# Refining an antibody Fv against formiminoglutamase

The antibody covers a largely helical patch on formiminoglutamase from Vibrionaceae. One stretch is rich in acidic residues, another mixes arginines with tryptophans, and charged loops border them.

Target sequence: MLYRDDDQLTYAQLPTRVEELTDFIAECDYLYLTIDLDVFPAAVAPGVSAPAARGVPLDIIEALLIPIVEASASDGEKKLLVFDIAEYNPRFDIDNQTARVAARLAWWVARRMR

Starting Fv: VH: EVQLQESGAELMKPGASVKISCKATGYTLSKYYSEWIKQRPGHSLEWIGEINVRKGTIYYNEKVKGKVTFTADASSNTAYMQLSSLTSEDSAVYYCARDPNLLDYWGQGTTLTVSS VL: DIELTQSPATLSVTPGDSVSLSCRASQSVGKFLHWYQQKSHESPRLLIKYKRILQSGIPSRFSGSGSGTDFTLSINSVETEDFGVYFCQQDGVEPLTFGGGTKLDIK

A model of the two together, with the target as the first chain:
Amino acid sequence: MLYRDDDQLTYAQLPTRVEELTDFIAECDYLYLTIDLDVFPAAVAPGVSAPAARGVPLDIIEALLIPIVEASASDGEKKLLVFDIAEYNPRFDIDNQTARVAARLAWWVARRMR
Amino acid sequence: EVQLQESGAELMKPGASVKISCKATGYTLSKYYSEWIKQRPGHSLEWIGEINVRKGTIYYNEKVKGKVTFTADASSNTAYMQLSSLTSEDSAVYYCARDPNLLDYWGQGTTLTVSS
Amino acid sequence: DIELTQSPATLSVTPGDSVSLSCRASQSVGKFLHWYQQKSHESPRLLIKYKRILQSGIPSRFSGSGSGTDFTLSINSVETEDFGVYFCQQDGVEPLTFGGGTKLDIK
């Protein structure tokens, strides 16, 4: 199990984190991706029950998604098999901000998976 | 080597229908999104929509619903776009492109001219 | 739909000049902004993906930068092979849209 906290996912560290993620993906045959909306700062995704005080910026999450959706097995098939988005709570959302973030991510990822 | 070969230029009359083909070599077309893009002289590129046979998905830009139909034939590794009820506004170059993540390979374009 | 506004519409330069081409989005598209080159009588070719990453085989004189709404394609020391039309394209928000293009002409 590899774990990285939000203070380990900074812009300065991003190239290293992308390389680490890419190396992990290379060892896998298939990928399951969950985007937990709690990962984002409350200012980005307020529509969750337990919002992060700091969180990980959306731009950093998007950069980490690129190697995930680009990954192909030796047969040319995408490694990403399953994708879900977790922790949306519309009760706490503000002007559909969280719903809009989730919808854009879902649309972008779904087009690029197996 | 990945290539997309489109059918030849078409000269059509208003009200007719046309079917443009896009034959893929170097990859299995049905496993990827195939994109269709329109380019009118003096206008920007316009996304028409996409098809992915394996996923069973077809998506049309709302602006062209009822105008276009996408199909694909896995045995010939070819995608098709049919345009119906042609008007002069349909005169354009039509591209197909492969979209595994981005529009990385494009066909050479099919010039469609609709004149009375 | 996201409107991508490119400026200038035409840019006339001498080989060796350095240039910047602008693309502005009507709302944020994040990093999902890409650049294409279309030479006369050719189909578009992908140059830059995710606002700044060069596609394989593209010369290092090309670079991209920008924010979620304002993007720039830069060419350091234009070569004769670089003349043509440049388009930005976004795929962060449905539907995919393209900018109007900037024509790079020889002066």

The structures and binding effects here are all model predictions, and experiments might show something different. Numbering runs sequentially along each chain. Antibody residues are labelled heavy-chain or light-chain, and all others belong to the target. Each step is compared with the reference, the best design so far.

## Step 1: heavy-chain P100G / light-chain E94T

The predicted effect of this pair on affinity is beneficial. Heavy-chain G100 keeps the proline's backbone hydrogen bond to K78, while light-chain T94 only grazes W107, which the glutamate lay against. The contacts don't explain the gain, though glycine may let CDR-H3 relax. Both mutations enter the reference.

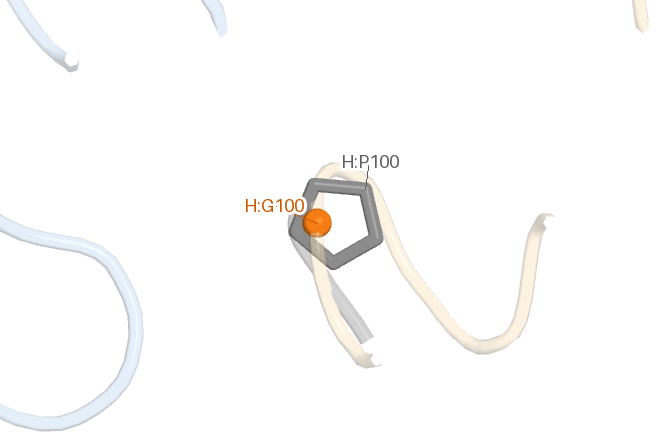
Heavy-chain P100G, with the old side chain gray and the new orange; target residues, blue in close-ups, are too distant to appear here. Each close-up shows one of several predicted models, with close polar atoms joined by dashes; the text goes by what most predictions agree on, which may be fewer bonds.

## Step 2: light-chain Y50F/L96P

Bearing these substitutions, the antibody is predicted to bind far less strongly. Light-chain F50 still rests against I66 and W108, while light-chain P96 loses the leucine's faint contact with R111. Such small changes hardly account for the drop, although proline may distort CDR-L3. The reference stands.

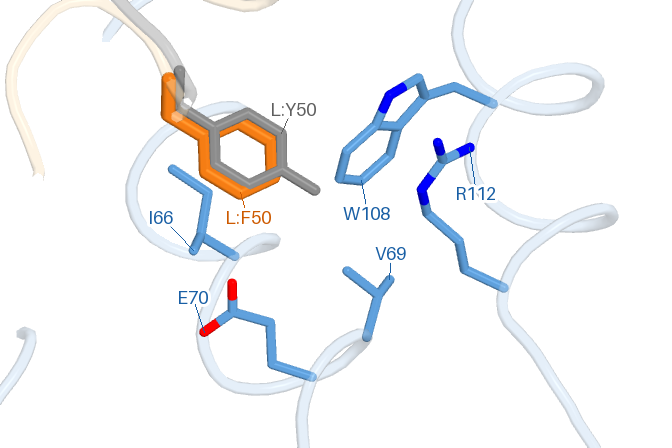
Light-chain Y50F with target I66, E70, W108 and R112.

## Step 3: light-chain Y50F

Once Y50F is introduced alone, the modelled interaction weakens, so it is dropped. Packing against I66 and W108 survives, which suggests the hydroxyl contributes something the contacts don't reveal. The loss is smaller than in step 2, implying that the proline added its own cost.

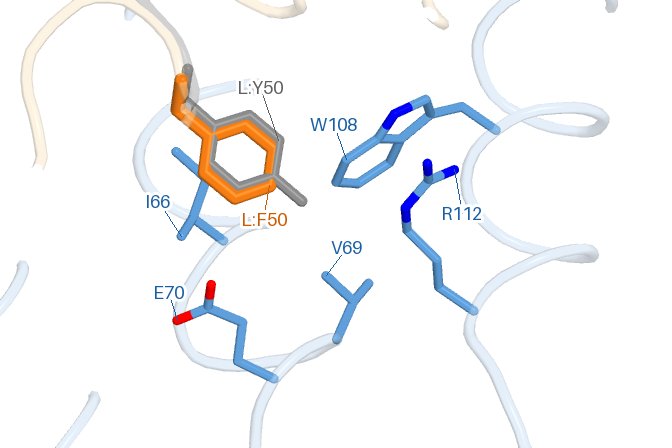
Light-chain Y50F beside target I66, V69, E70 and W108.

## Step 4: heavy-chain N101I / light-chain S28F

The computed effect on affinity is detrimental, and neither mutation is kept. Heavy-chain I101 lies against E70 as the asparagine did, and light-chain F28, like the serine, merely brushes R104. Both add hydrophobic bulk beside charged residues, plausibly with little in return.

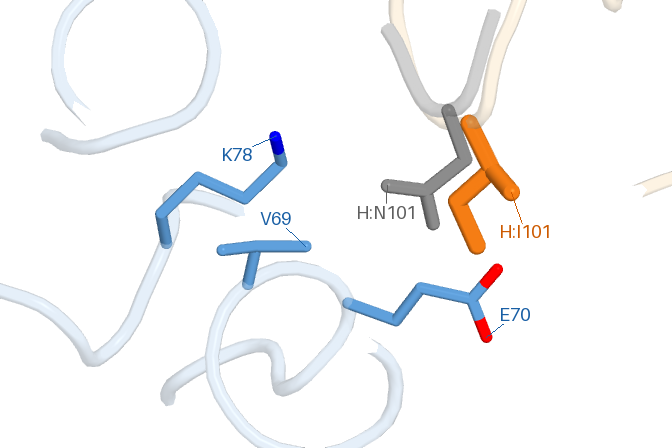
Heavy-chain N101I with target V69, E70 and K78.

## Step 5: light-chain S28W/D91L

With these substitutions, the antibody is expected to bind less strongly. Light-chain W28 makes a backbone hydrogen bond to R104, and light-chain L91 makes others to W108 and R112. However, the aspartate's salt bridge to R112 disappears, as does the one from light-chain K49 to E70. The lost charge pairs probably outweigh the gains, and the reference stays.

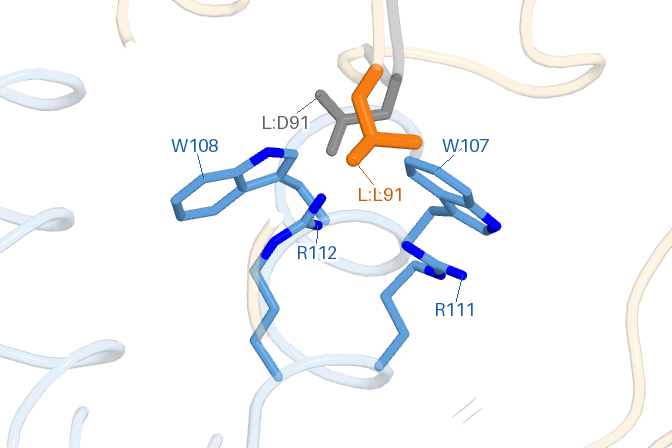
Light-chain D91L among target W107, W108, R111 and R112.

## Step 6: light-chain V93E/L96Y

Once this pair is introduced, the predicted interaction strengthens. Both old side chains only skimmed the target. Now light-chain E93 forms a salt bridge with R104, while light-chain Y96 sits against W107 and hydrogen-bonds to R111. An acid and a polar aromatic seem well matched to this arginine- and tryptophan-rich helix, and both are carried forward.

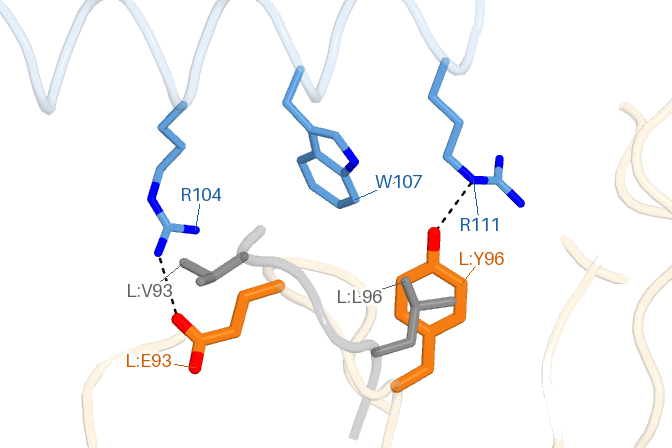
Light-chain V93E/L96Y with target R104, W107 and R111.

## Step 7: light-chain Y50D

The modelled effect of Y50D on affinity is severely detrimental. Aspartate still touches I66, but gives up W108 and puts a negative charge near E70. Lost aromatic packing and repulsion probably compound each other, so the tyrosine stays.

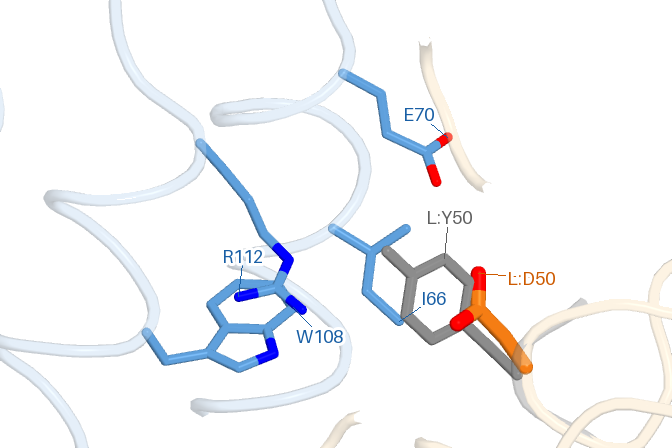
Light-chain Y50D with target I66, E70 and W108.

## Step 8: light-chain I53E

Bearing I53E, the antibody is predicted to bind about as strongly as before. Glutamate abandons the isoleucine's contact with I66 and approaches the like-charged E70, while light-chain Y50 gains packing against E70. That may compensate, or this position may simply contribute little. The mutation is not adopted.

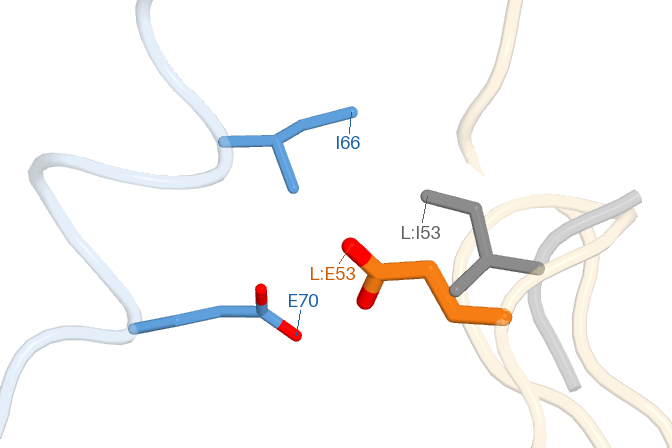
Light-chain I53E near target I66 and E70.

## Step 9: heavy-chain D99S / light-chain Y96F

Once these mutations are in place, the computed interaction weakens. Heavy-chain S99 offers R111 a hydrogen bond in place of a salt bridge. Light-chain F96 lies against W107 and R111 but lacks the tyrosine's hydrogen bond. Both thin the polar network around R111, so either could be responsible, and neither is retained.

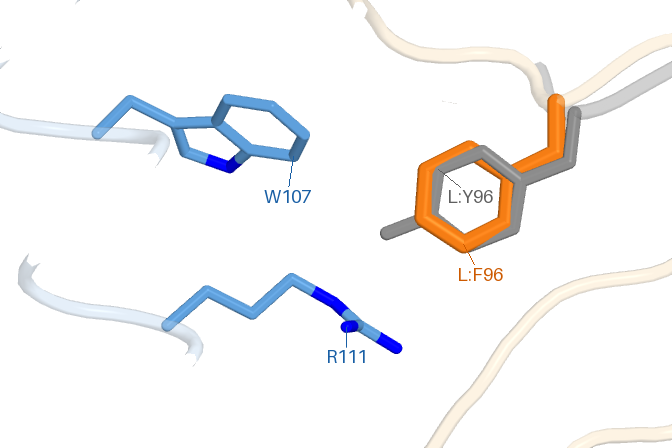
Light-chain Y96F with target W107 and R111.

## Step 10: heavy-chain N101Q / light-chain Y96L

The expected effect on affinity is detrimental. Heavy-chain Q101 preserves the asparagine's packing against E70 and its hydrogen bond to that residue's backbone. Light-chain L96 loses both the W107 packing and the hydrogen bond to R111, making it the likelier cause. The reference is unchanged.

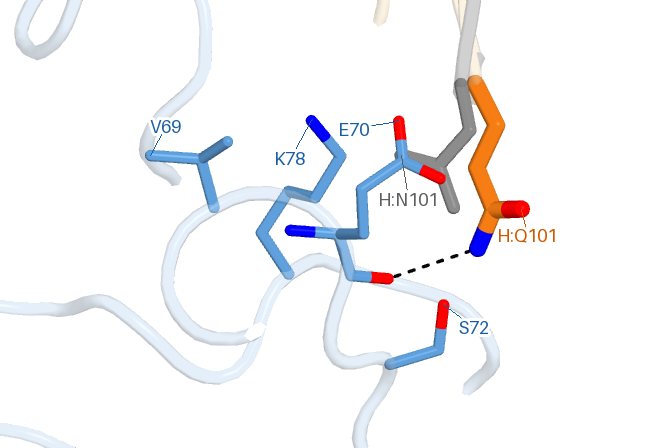
Heavy-chain N101Q with target V69, E70, S72 and K78.

## Step 11: heavy-chain N101Q / light-chain Y96H

Carrying this pair, the antibody is predicted to bind less strongly. Glutamine again maintains the E70 contacts, but light-chain H96 scarcely reaches W107 or R111. A polar ring may not suffice without tyrosine's length, though a cost from the glutamine cannot be excluded. Both are set aside.

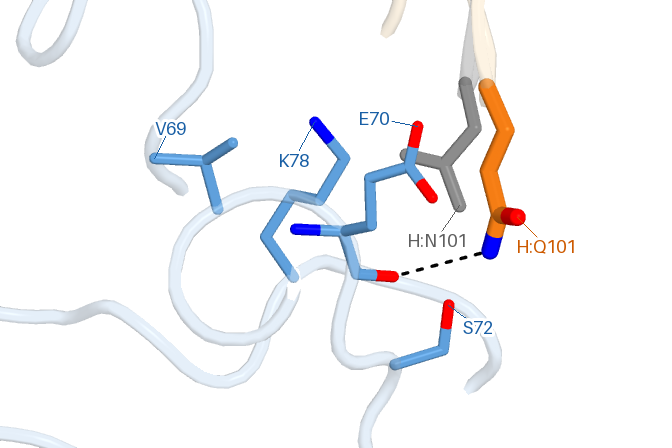
Heavy-chain N101Q beside target E70 and K78.

## Step 12: heavy-chain R54N / light-chain Y50W

Once both are introduced, the modelled interaction weakens. Light-chain W50 keeps I66 and W108, adds R112 and hydrogen-bonds to E70. Heavy-chain N54, however, loses the arginine's salt bridge to E77 and finds no lasting partner. That loss may dominate, or the larger ring may disturb its neighbours, since light-chain F32 comes off E62. The reference holds.

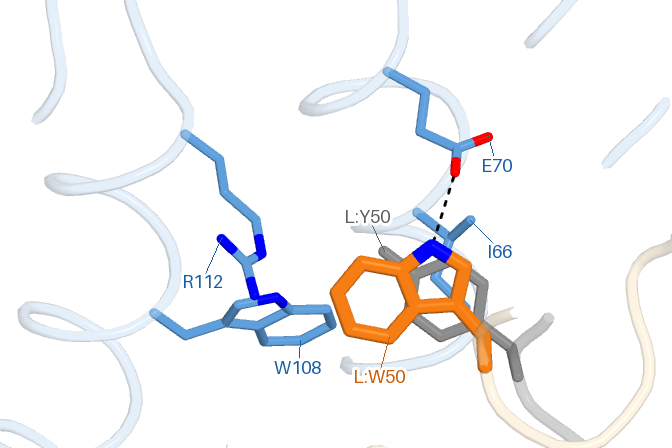
Light-chain Y50W with target I66, E70, W108 and R112.

## Step 13: light-chain G92D

The predicted effect of G92D on affinity is beneficial. Aspartate retains the glycine's backbone hydrogen bond to R104 and adds a salt bridge, while light-chain F32 settles against the same arginine. This apparently outweighs some lost packing, including that of light-chain Y96 against W107. The mutation joins the reference.

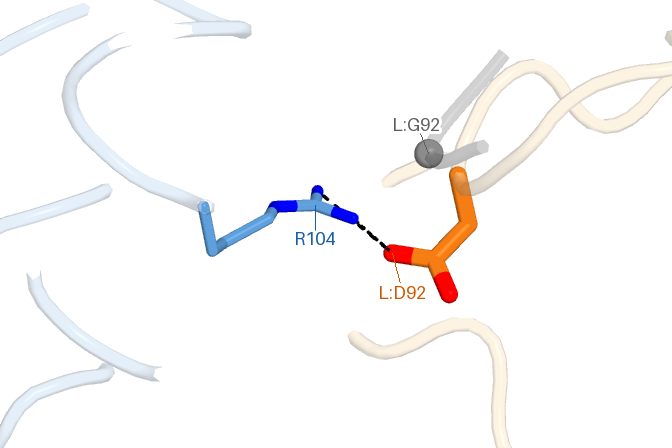
Light-chain G92D with target R104.

## Step 14: heavy-chain Y33E / light-chain Y50W

Bearing these substitutions, the antibody is expected to bind far less strongly, and they are discarded. In the reference, heavy-chain Y33 lies against R111, and light-chain Y50 against I66 and W108. The variant cannot be placed reliably on the target, so its contacts are unknown. Possibly an extra acid cannot replace the ring beside R111.

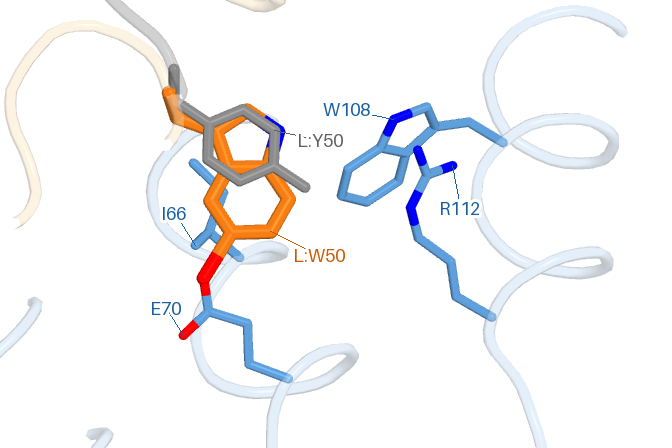
Light-chain Y50W shown with target I66, E70 and W108.

## Step 15: heavy-chain Y33R/E50R

Once these arginines are introduced, the predicted interaction weakens drastically, and no trustworthy binding geometry emerges. They replace a ring that supported R111 and an acid that paired with it, so charge repulsion is a reasonable inference. Neither is kept.

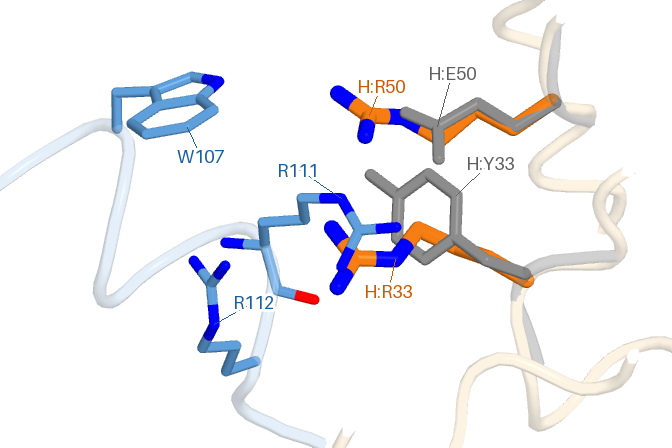
Heavy-chain Y33R/E50R overlaid on the reference's pose, with target W107, R111 and R112.

## Step 16: heavy-chain N101D / light-chain K31Y

The computed effect on affinity is detrimental. Heavy-chain D101 loses the asparagine's contacts with E70 and brings a like charge close to it. Light-chain Y31 rests on D59, A63 and I66 but forfeits the lysine's salt bridges to D59 and E62. Both changes seem to suit this acidic stretch poorly, and the reference remains.

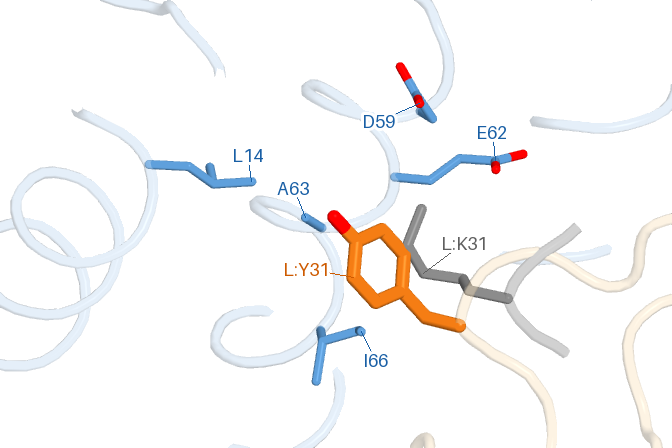
Light-chain K31Y with target D59, E62, A63 and I66.

## Step 17: heavy-chain R54K/N101T

With this pair, the antibody is predicted to bind less strongly. Heavy-chain K54 keeps the positive charge yet loses the salt bridge to E77. Heavy-chain T101 still touches E70 but no longer hydrogen-bonds to its backbone. Reach and geometry appear to matter even in conservative exchanges, and neither is adopted.

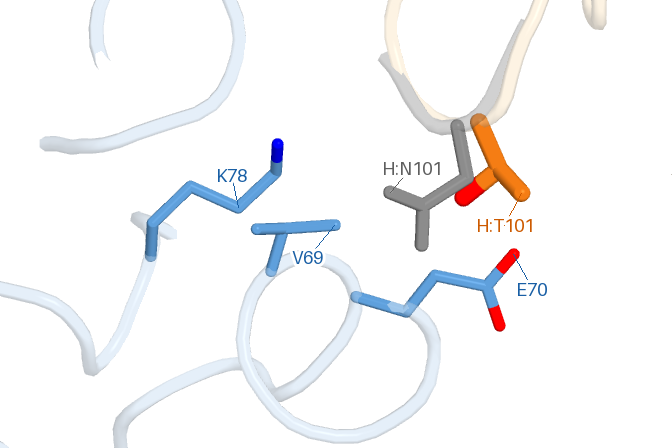
Heavy-chain N101T with target V69, E70 and K78.

## The resulting design

The best design is the reference from step 13, combining heavy-chain P100G with light-chain G92D/V93E/E94T/L96Y. Its interface is modelled with confidence, and its predicted binding is far better than the starting antibody's.

Final Fv: VH: EVQLQESGAELMKPGASVKISCKATGYTLSKYYSEWIKQRPGHSLEWIGEINVRKGTIYYNEKVKGKVTFTADASSNTAYMQLSSLTSEDSAVYYCARDGNLLDYWGQGTTLTVSS VL: DIELTQSPATLSVTPGDSVSLSCRASQSVGKFLHWYQQKSHESPRLLIKYKRILQSGIPSRFSGSGSGTDFTLSINSVETEDFGVYFCQQDDETPYTFGGGTKLDIK

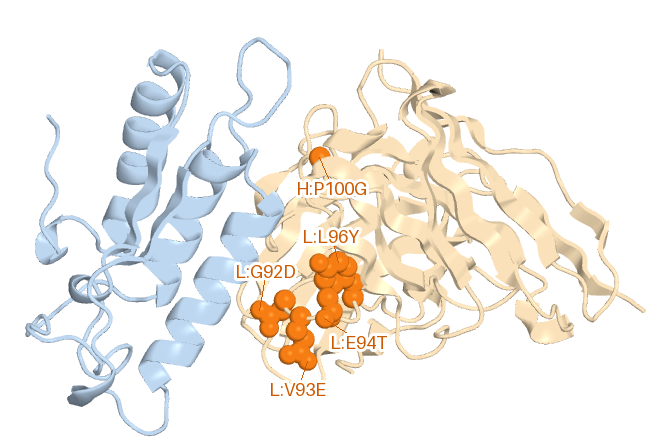
The final complex, with the target pale blue, the antibody pale orange and the mutated side chains as orange spheres.

## What this target wants

The predictions favor acids and aromatic rings facing the basic helix. R111 is the hub, held by heavy-chain E35, E50 and D99, the ring of heavy-chain Y33 and the hydroxyl of light-chain Y96. Light-chain D91 pairs with R112, and light-chain D92, the only gain tested alone, pairs with R104. Light-chain E93 no longer shows its salt bridge in the final model.

Opposite the target's acids, they favor basic side chains: light-chain K31 for D59 and E62, light-chain K49 for E70, and heavy-chain K31 and R54 for E77. Tyrosine is preferred at light-chain 50, over I66 and W108. Asparagine appears best at heavy-chain 101, though its replacements always came with another mutation.

The predictions argue against positive charge beside R111, acids at light-chain 50 or heavy-chain 101, proline at light-chain 96, and trading salt bridges for hydrophobic bulk.